Client: The target is a bacterial acyl-CoA thioesterase: MPQSRMFVHKIQIQLYHTDAAGILFYSRLFDLAFEAFNAFLQSLNISVAWIIRESDFLMPYVHAEADYLIPLKVGDEVVFHLKIERIGNSSFVVHYAVHLGDQTAATIKTVHVTIDKLGKHKIDLPEKLRQALESYFYLSES

The starting nanobody, numbered sequentially along its chain, is: QVQLVETGGGLVQPGGSLRLSCTASGFTFSRQLMTWYRQAPGKQRELVAVISSTGSFTNYTDSVRGRFTISRDNTKNMVYLQMNSLKPEDTAVYYCNVGRSDSWGQGTQVTVSS

Predicted structure:
Amino acid sequence: MPQSRMFVHKIQIQLYHTDAAGILFYSRLFDLAFEAFNAFLQSLNISVAWIIRESDFLMPYVHAEADYLIPLKVGDEVVFHLKIERIGNSSFVVHYAVHLGDQTAATIKTVHVTIDKLGKHKIDLPEKLRQALESYFYLSES
Amino acid sequence: QVQLVETGGGLVQPGGSLRLSCTASGFTFSRQLMTWYRQAPGKQRELVAVISSTGSFTNYTDSVRGRFTISRDNTKNMVYLQMNSLKPEDTAVYYCNVGRSDSWGQGTQVTVSS
């Protein structure tokens, strides 16, 4: 049987992500996490564009949190490790570890729900989405 | 409402085998990823194995990989842990879980001792 996985996405911190001192502005971390999440969905053939344009569901955020451990500076090369922490009936929790070299510079968690696009009520995770998320469920505790 | 009942623990000699069973109720079992945890005396509970909702993939910690096999039967709402080549370090209370949830059963004691 195949083993569960980790999705990896690389980003360089650009000037427009930073404050006047060249330090990543705290809210921009969530923009970078969203970029990693979009790349993840694209790798599953469940892109954000497809969800919006073609699918019968939406997948809004209902919670986001971050811990800032090491300041990130313009020019830093970071690696996002994306894993699935929890999978519920109509929700899931994504965990991000942001690595600068061999150090963890930040962690992020986001909570998503699936809702019917027209009726705006919670629905069970679509089966293809559930199965794809399950292959990224992680064993290591944070 | 989630109920988890672990069975199959016992005393076994090093190198022996045990098969743990978990009966689950109070949720839609076939749509849930299932896990096994263990807790040795004086240690934190640790995740040791995971199985996807359909059983299409599994994963294990390095300490048990190749020795333990997680499986499930969605028609019976059961998850299993086949434990082979048992070592004294495997001595623990074993728990099944729904993903990474806070709902716990009583667990089943596994003791590996000569």

How does it sit?

Consultant: All structures and binding effects here are computed predictions, not measurements. Binder Leu33, Thr35, Leu47 and Val50 cover a hydrophobic patch formed by target Phe137 and Leu139. CDR2 meets the target helix around Glu134, CDR1 reaches target Asn89 and Asp124, and CDR3 lies against the target strand carrying Glu85 and Arg86.

Client: Does the Arg100Tyr mutant hold the target more tightly?

Consultant: Seemingly not; its predicted grip loosens greatly. In CDR3, Arg100 hydrogen-bonds to the backbone of target Glu85 and Tyr138, rests against Phe137 and Tyr138, and forms a salt bridge with Glu141. Tyrosine yields no reliable binding position, probably because its neutral ring cannot reproduce that network.

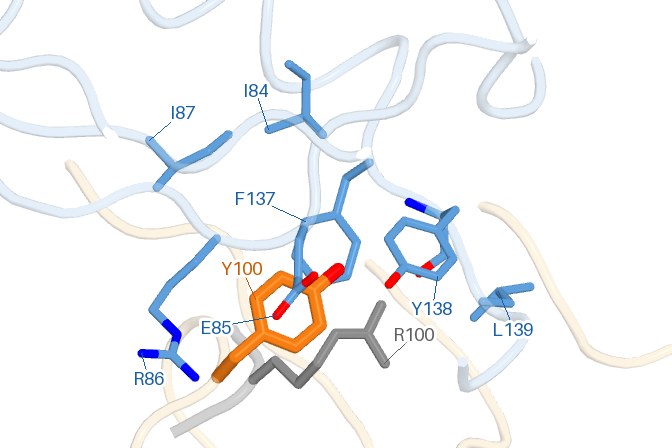
Arg100Tyr overlaid on the parent's pose near target Glu85, Phe137 and Tyr138, with the old side chain gray, the new one orange and target residues blue. Here and below, any dashes link polar atoms that lie close in one sampled model; the text counts only contacts that most of the models share.

Client: Does Ser101Thr gain or lose affinity?

Consultant: It loses a great deal of predicted affinity. Ser101 in CDR3 has no stable target contact, yet with threonine the binder cannot be placed reliably. The contacts do not explain this.

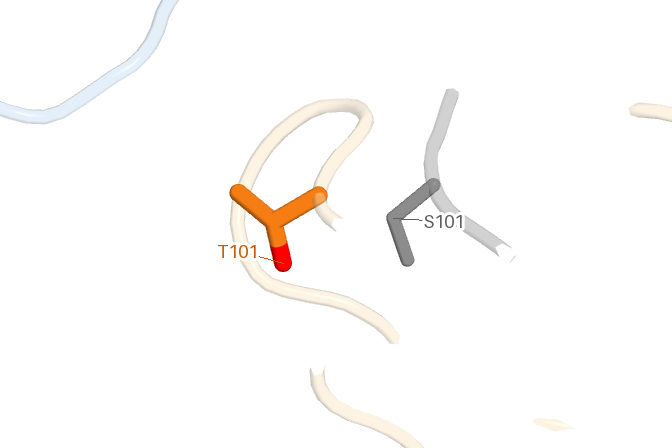
Ser101Thr, with no target residue close enough to be drawn.

Client: Is complex formation favored or disfavored by Gly99Asp?

Consultant: Favored, in the prediction, so this mutant becomes the parent. Gly99 in CDR3 only grazes target Phe137. Aspartate lies against both Phe137 and Arg86 and forms a salt bridge with the latter, so the complementary charge probably accounts for the gain.

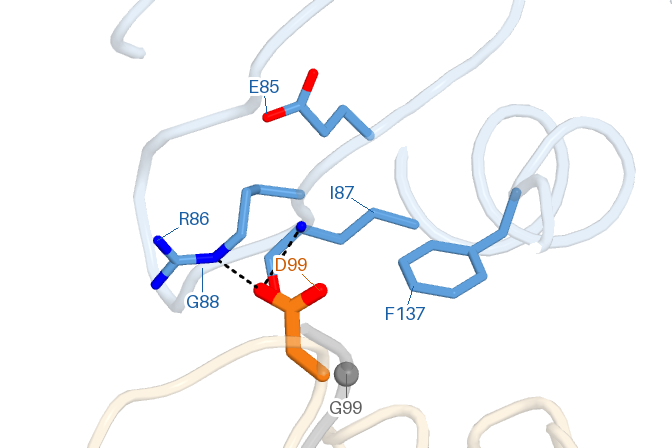
Gly99Asp beside target Arg86 and Phe137.

Client: Tell me if Arg31Lys compromises binding.

Consultant: No, predicted binding is about the same, and the parent keeps arginine. In CDR1, Arg31 forms salt bridges with target Asp124 and Glu127 and bonds to the Leu125 backbone, but sits near the positive Arg130. Lysine keeps the Asp124 bridge while shedding the Glu127 and Leu125 links and the close like charge, effects that may cancel.

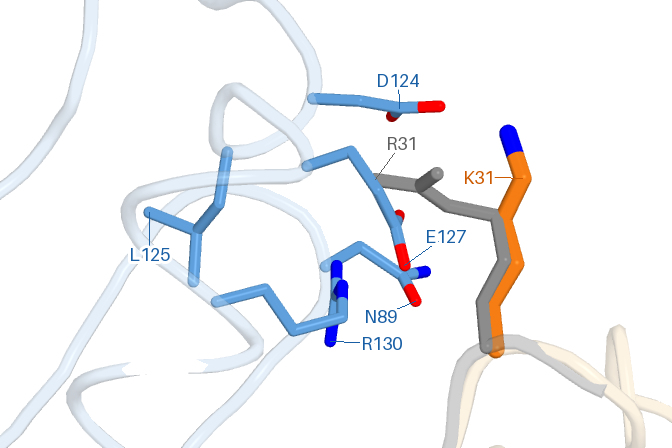
Arg31Lys near target Asp124, Glu127 and Arg130.

Client: Where does Gln32Arg stand relative to the parent?

Consultant: Ahead in predicted binding, and it is carried forward. Gln32 in CDR1 only brushes the target around Ile87, Gly88 and Asn89. Arginine hydrogen-bonds to the Ile87 backbone and to Asn89 and lies on Gly88. Its reach and hydrogen-bond donors seem to suit this stretch, although binder Arg31 loses its packing against target Asp124.

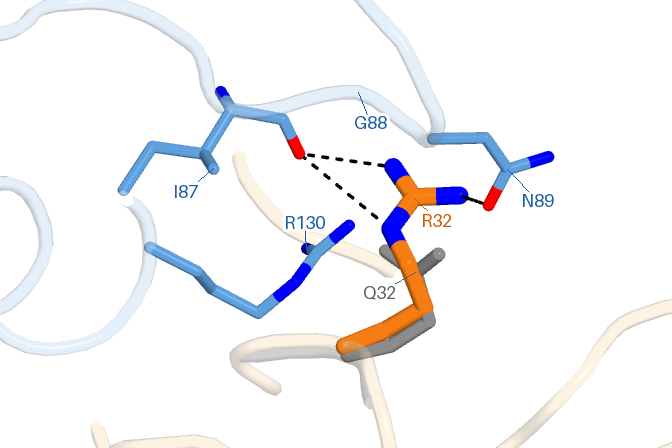
Gln32Arg beside target Ile87, Gly88 and Asn89.

Client: On this parent, does Arg100Tyr tighten the hold?

Consultant: Seemingly not; the modelled grip again loosens sharply, with no dependable pose. Here binder Arg100 has no salt bridge to target Glu141, which suggests that its value lies in its packing and its bonds to the backbone of target Glu85 and Tyr138.

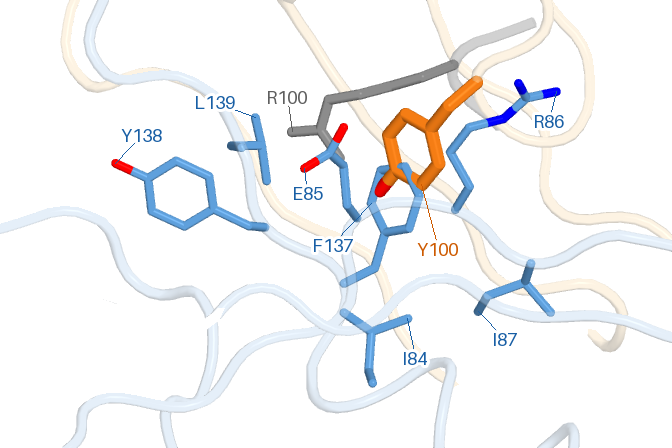
Arg100Tyr overlaid on the parent's pose near target Glu85, Arg86 and Tyr138.

Client: Tell me whether Asp99Met gains or loses affinity.

Consultant: It is predicted to lose heavily. Methionine cannot replace the salt bridge to target Arg86, and no convincing pose emerges. Since uncharged glycine is tolerated here, methionine's bulk probably matters too.

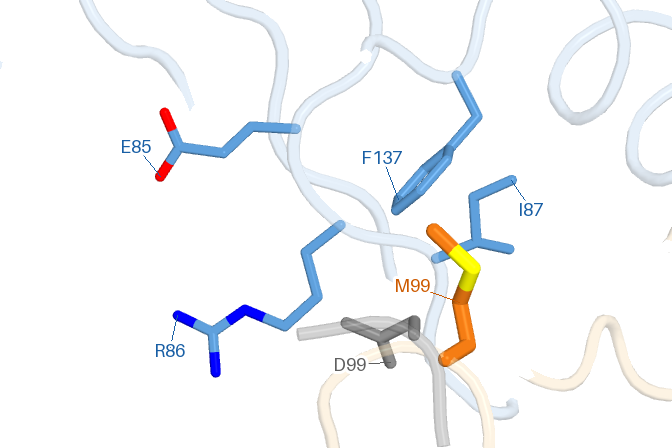
Asp99Met near target Arg86 and Phe137.

Client: Does Ser53Val favor or disfavor complex formation?

Consultant: It is predicted to disfavor it. Ser53 in CDR2 hydrogen-bonds to target Glu134 through both backbone and side chain. Valine keeps the backbone bond but offers the carboxylate only a nonpolar side chain, likely a poor trade. Binder Arg32 also loses its bond to target Asn89 and comes near the like-charged Arg86.

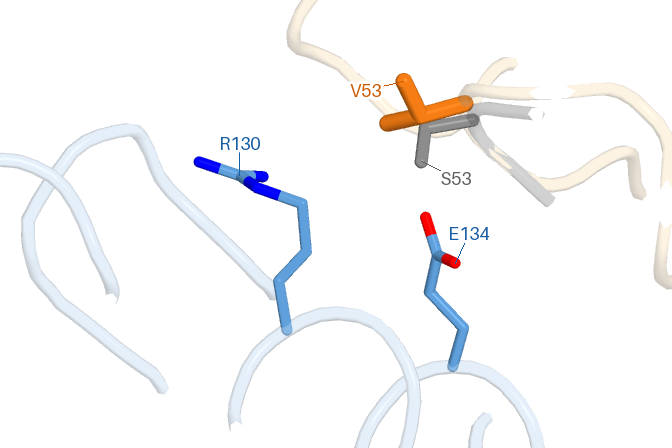
Ser53Val beside target Arg130 and Glu134.

Client: Does Asn59Ser compromise binding?

Consultant: No, computed binding stays about level, and the parent is retained. Asn59 in CDR2 rests on target Leu139, whereas the shorter serine only skims it and target Ser4. That packing appears to contribute little.

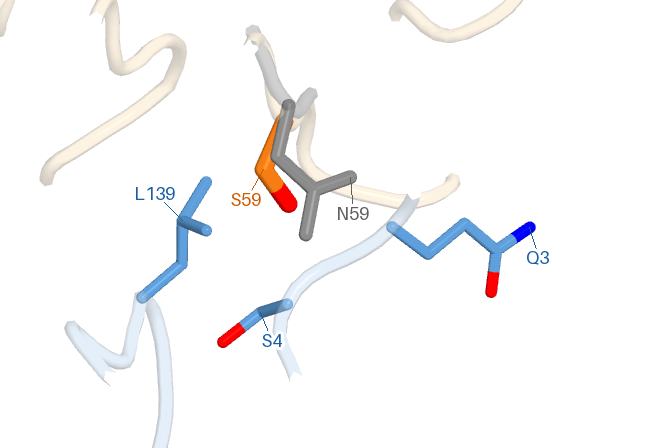
Asn59Ser near target Gln3, Ser4 and Leu139.

Client: Where does Arg32Gly stand against the parent?

Consultant: Far behind in predicted binding. Glycine removes the side chain that engages target Ile87, Gly88 and Asn89, and the binder's placement becomes uncertain. Extra flexibility in CDR1 may add to the cost.

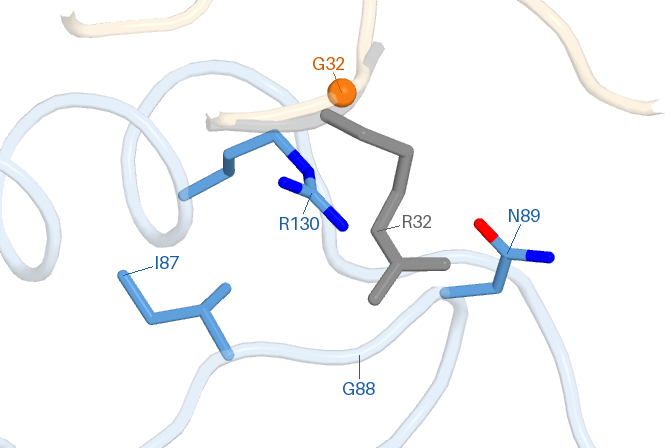
Arg32Gly beside target Ile87, Gly88 and Asn89.

Client: Does the Leu33Val mutant hold on more tightly?

Consultant: Seemingly not; its computed grip loosens. Either side chain at this CDR1 position touches target Glu134 and Phe137. With valine, however, binder Arg32 loses its bond to target Asn89, and binder Asp99 trades its salt bridge with target Arg86 for a bond to the Ile87 backbone. The longer leucine may keep those partners aligned.

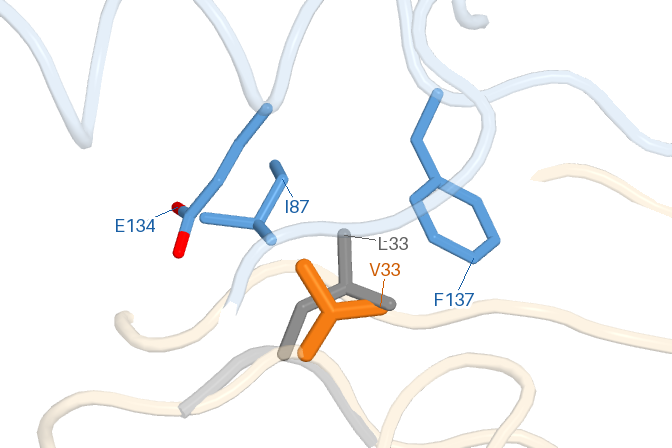
Leu33Val near target Ile87, Glu134 and Phe137.

Client: Is affinity gained or lost with Arg32Asn?

Consultant: Lost, by a large predicted margin. In place of arginine's two hydrogen bonds, asparagine makes only glancing contact with target Asn89 and Glu134. It is polar but apparently too short, and a new bond from binder Asp99 to the target Ile87 backbone does not compensate.

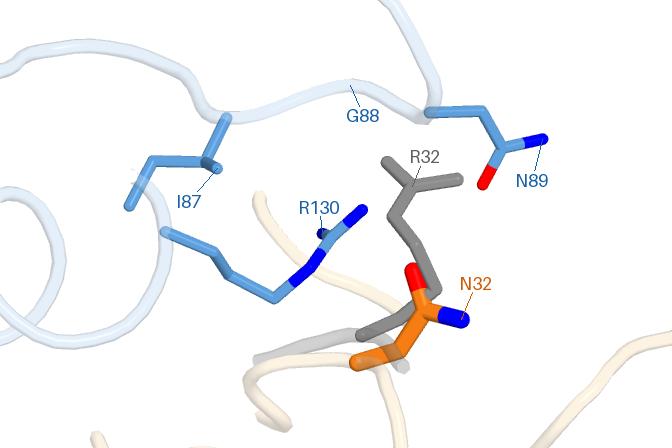
Arg32Asn beside target Ile87, Gly88 and Asn89.

Client: Is the complex favored or disfavored by Phe57Glu?

Consultant: Strongly disfavored, by prediction. Phe57 in CDR2 leans on Ser135 in the target helix. The mutant adopts a different pose, with glutamate against target Ser140 and Glu141. A negative charge may be unwelcome near target Glu134, though the shifted pose makes the cause uncertain.

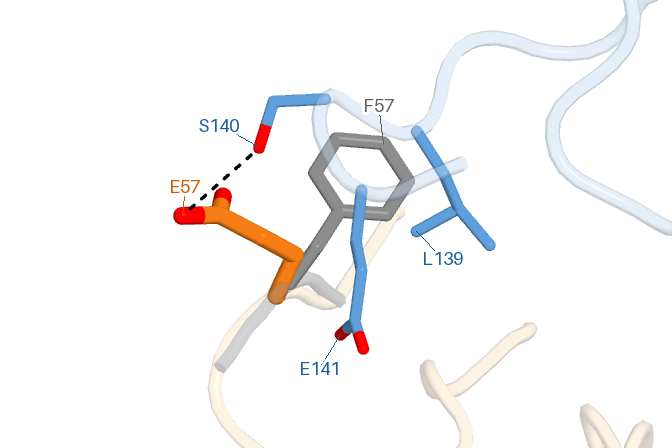
Phe57Glu, with the parent overlaid on the new pose, near target Leu139, Ser140 and Glu141.

Client: Tell me if Arg32Ile compromises binding.

Consultant: Yes, predicted binding is severely compromised, and no trustworthy pose remains. Isoleucine's side chain cannot hydrogen-bond to target Ile87 or Asn89 as arginine's does, so hydrophobic bulk seems no substitute.

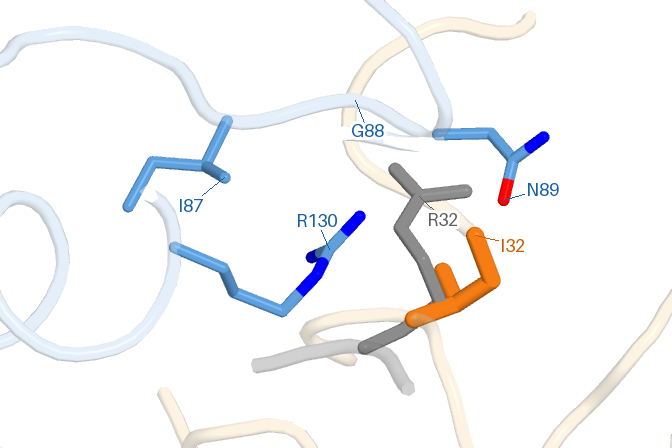
Arg32Ile beside target Ile87, Gly88 and Asn89.

Client: How does Arg100His compare with the parent?

Consultant: It falls far behind in expected binding, without a well-defined pose. Histidine can donate hydrogen bonds, but its ring probably cannot span the backbones of target Glu85 and Tyr138 as the long, flexible arginine does.

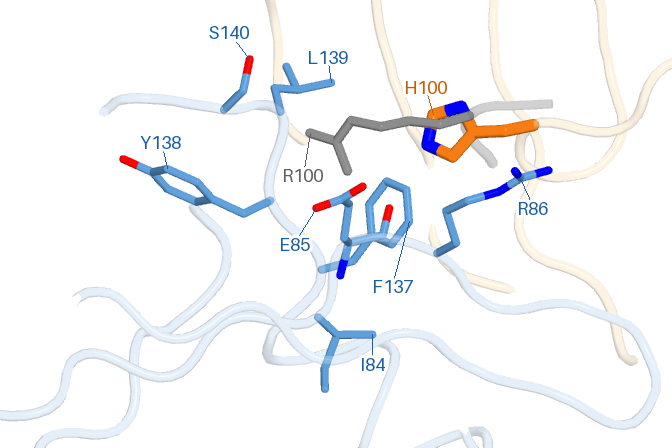
Arg100His near target Glu85, Phe137 and Tyr138.

Client: Does the Ser53His mutant grip the target more tightly?

Consultant: Seemingly yes; it is predicted to bind better and becomes the parent. Histidine keeps both of serine's bonds to target Glu134, adds one to Glu127, and nestles against Arg130 and Glu134. Unlike valine, it adds packing while still hydrogen-bonding, which likely suits this charged helix face. Binder Arg31 and Thr61 also gain packing against target Asp124 and Leu139, respectively.

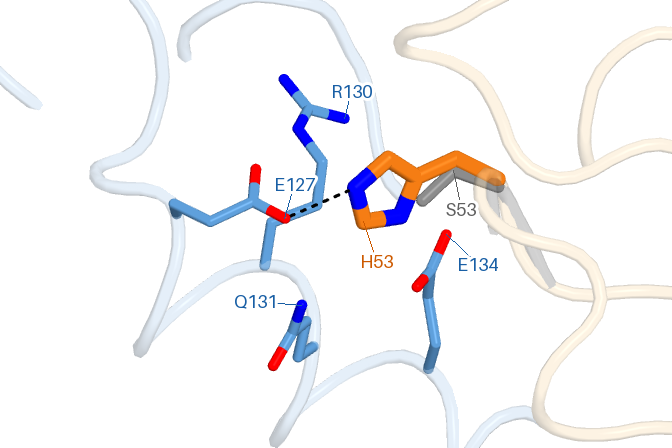
Ser53His beside target Glu127, Arg130 and Glu134.

Client: Which design is best overall?

Consultant: Gln32Arg+Ser53His+Gly99Asp, predicted to bind far better than the start: QVQLVETGGGLVQPGGSLRLSCTASGFTFSRRLMTWYRQAPGKQRELVAVISHTGSFTNYTDSVRGRFTISRDNTKNMVYLQMNSLKPEDTAVYYCNVDRSDSWGQGTQVTVSS

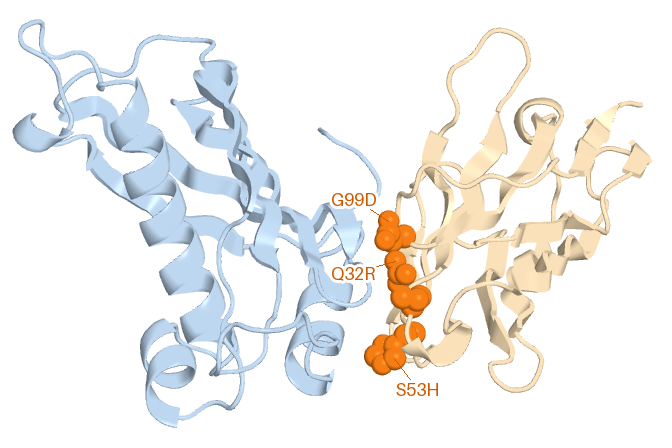
The whole final complex, target pale blue and binder pale orange, with the side chains of Gln32Arg+Ser53His+Gly99Asp as orange spheres.

Client: What does this target want from a binder?

Consultant: The predictions favor arginines at binder positions 32 and 100, reaching the target backbone, and a short acidic residue at 99, opposite target Arg86. At binder position 53 they favor a side chain that both packs and hydrogen-bonds to the target helix's glutamates. They also favor keeping binder Leu33 against target Phe137 and binder Phe57 against target Ser135.

On the binder, lysine at 31 and serine at 59 look tolerable. The predictions argue against short or nonpolar residues at 32, tyrosine or histidine at 100, methionine at 99, valine at 33 or 53, glutamate at 57 and threonine at 101.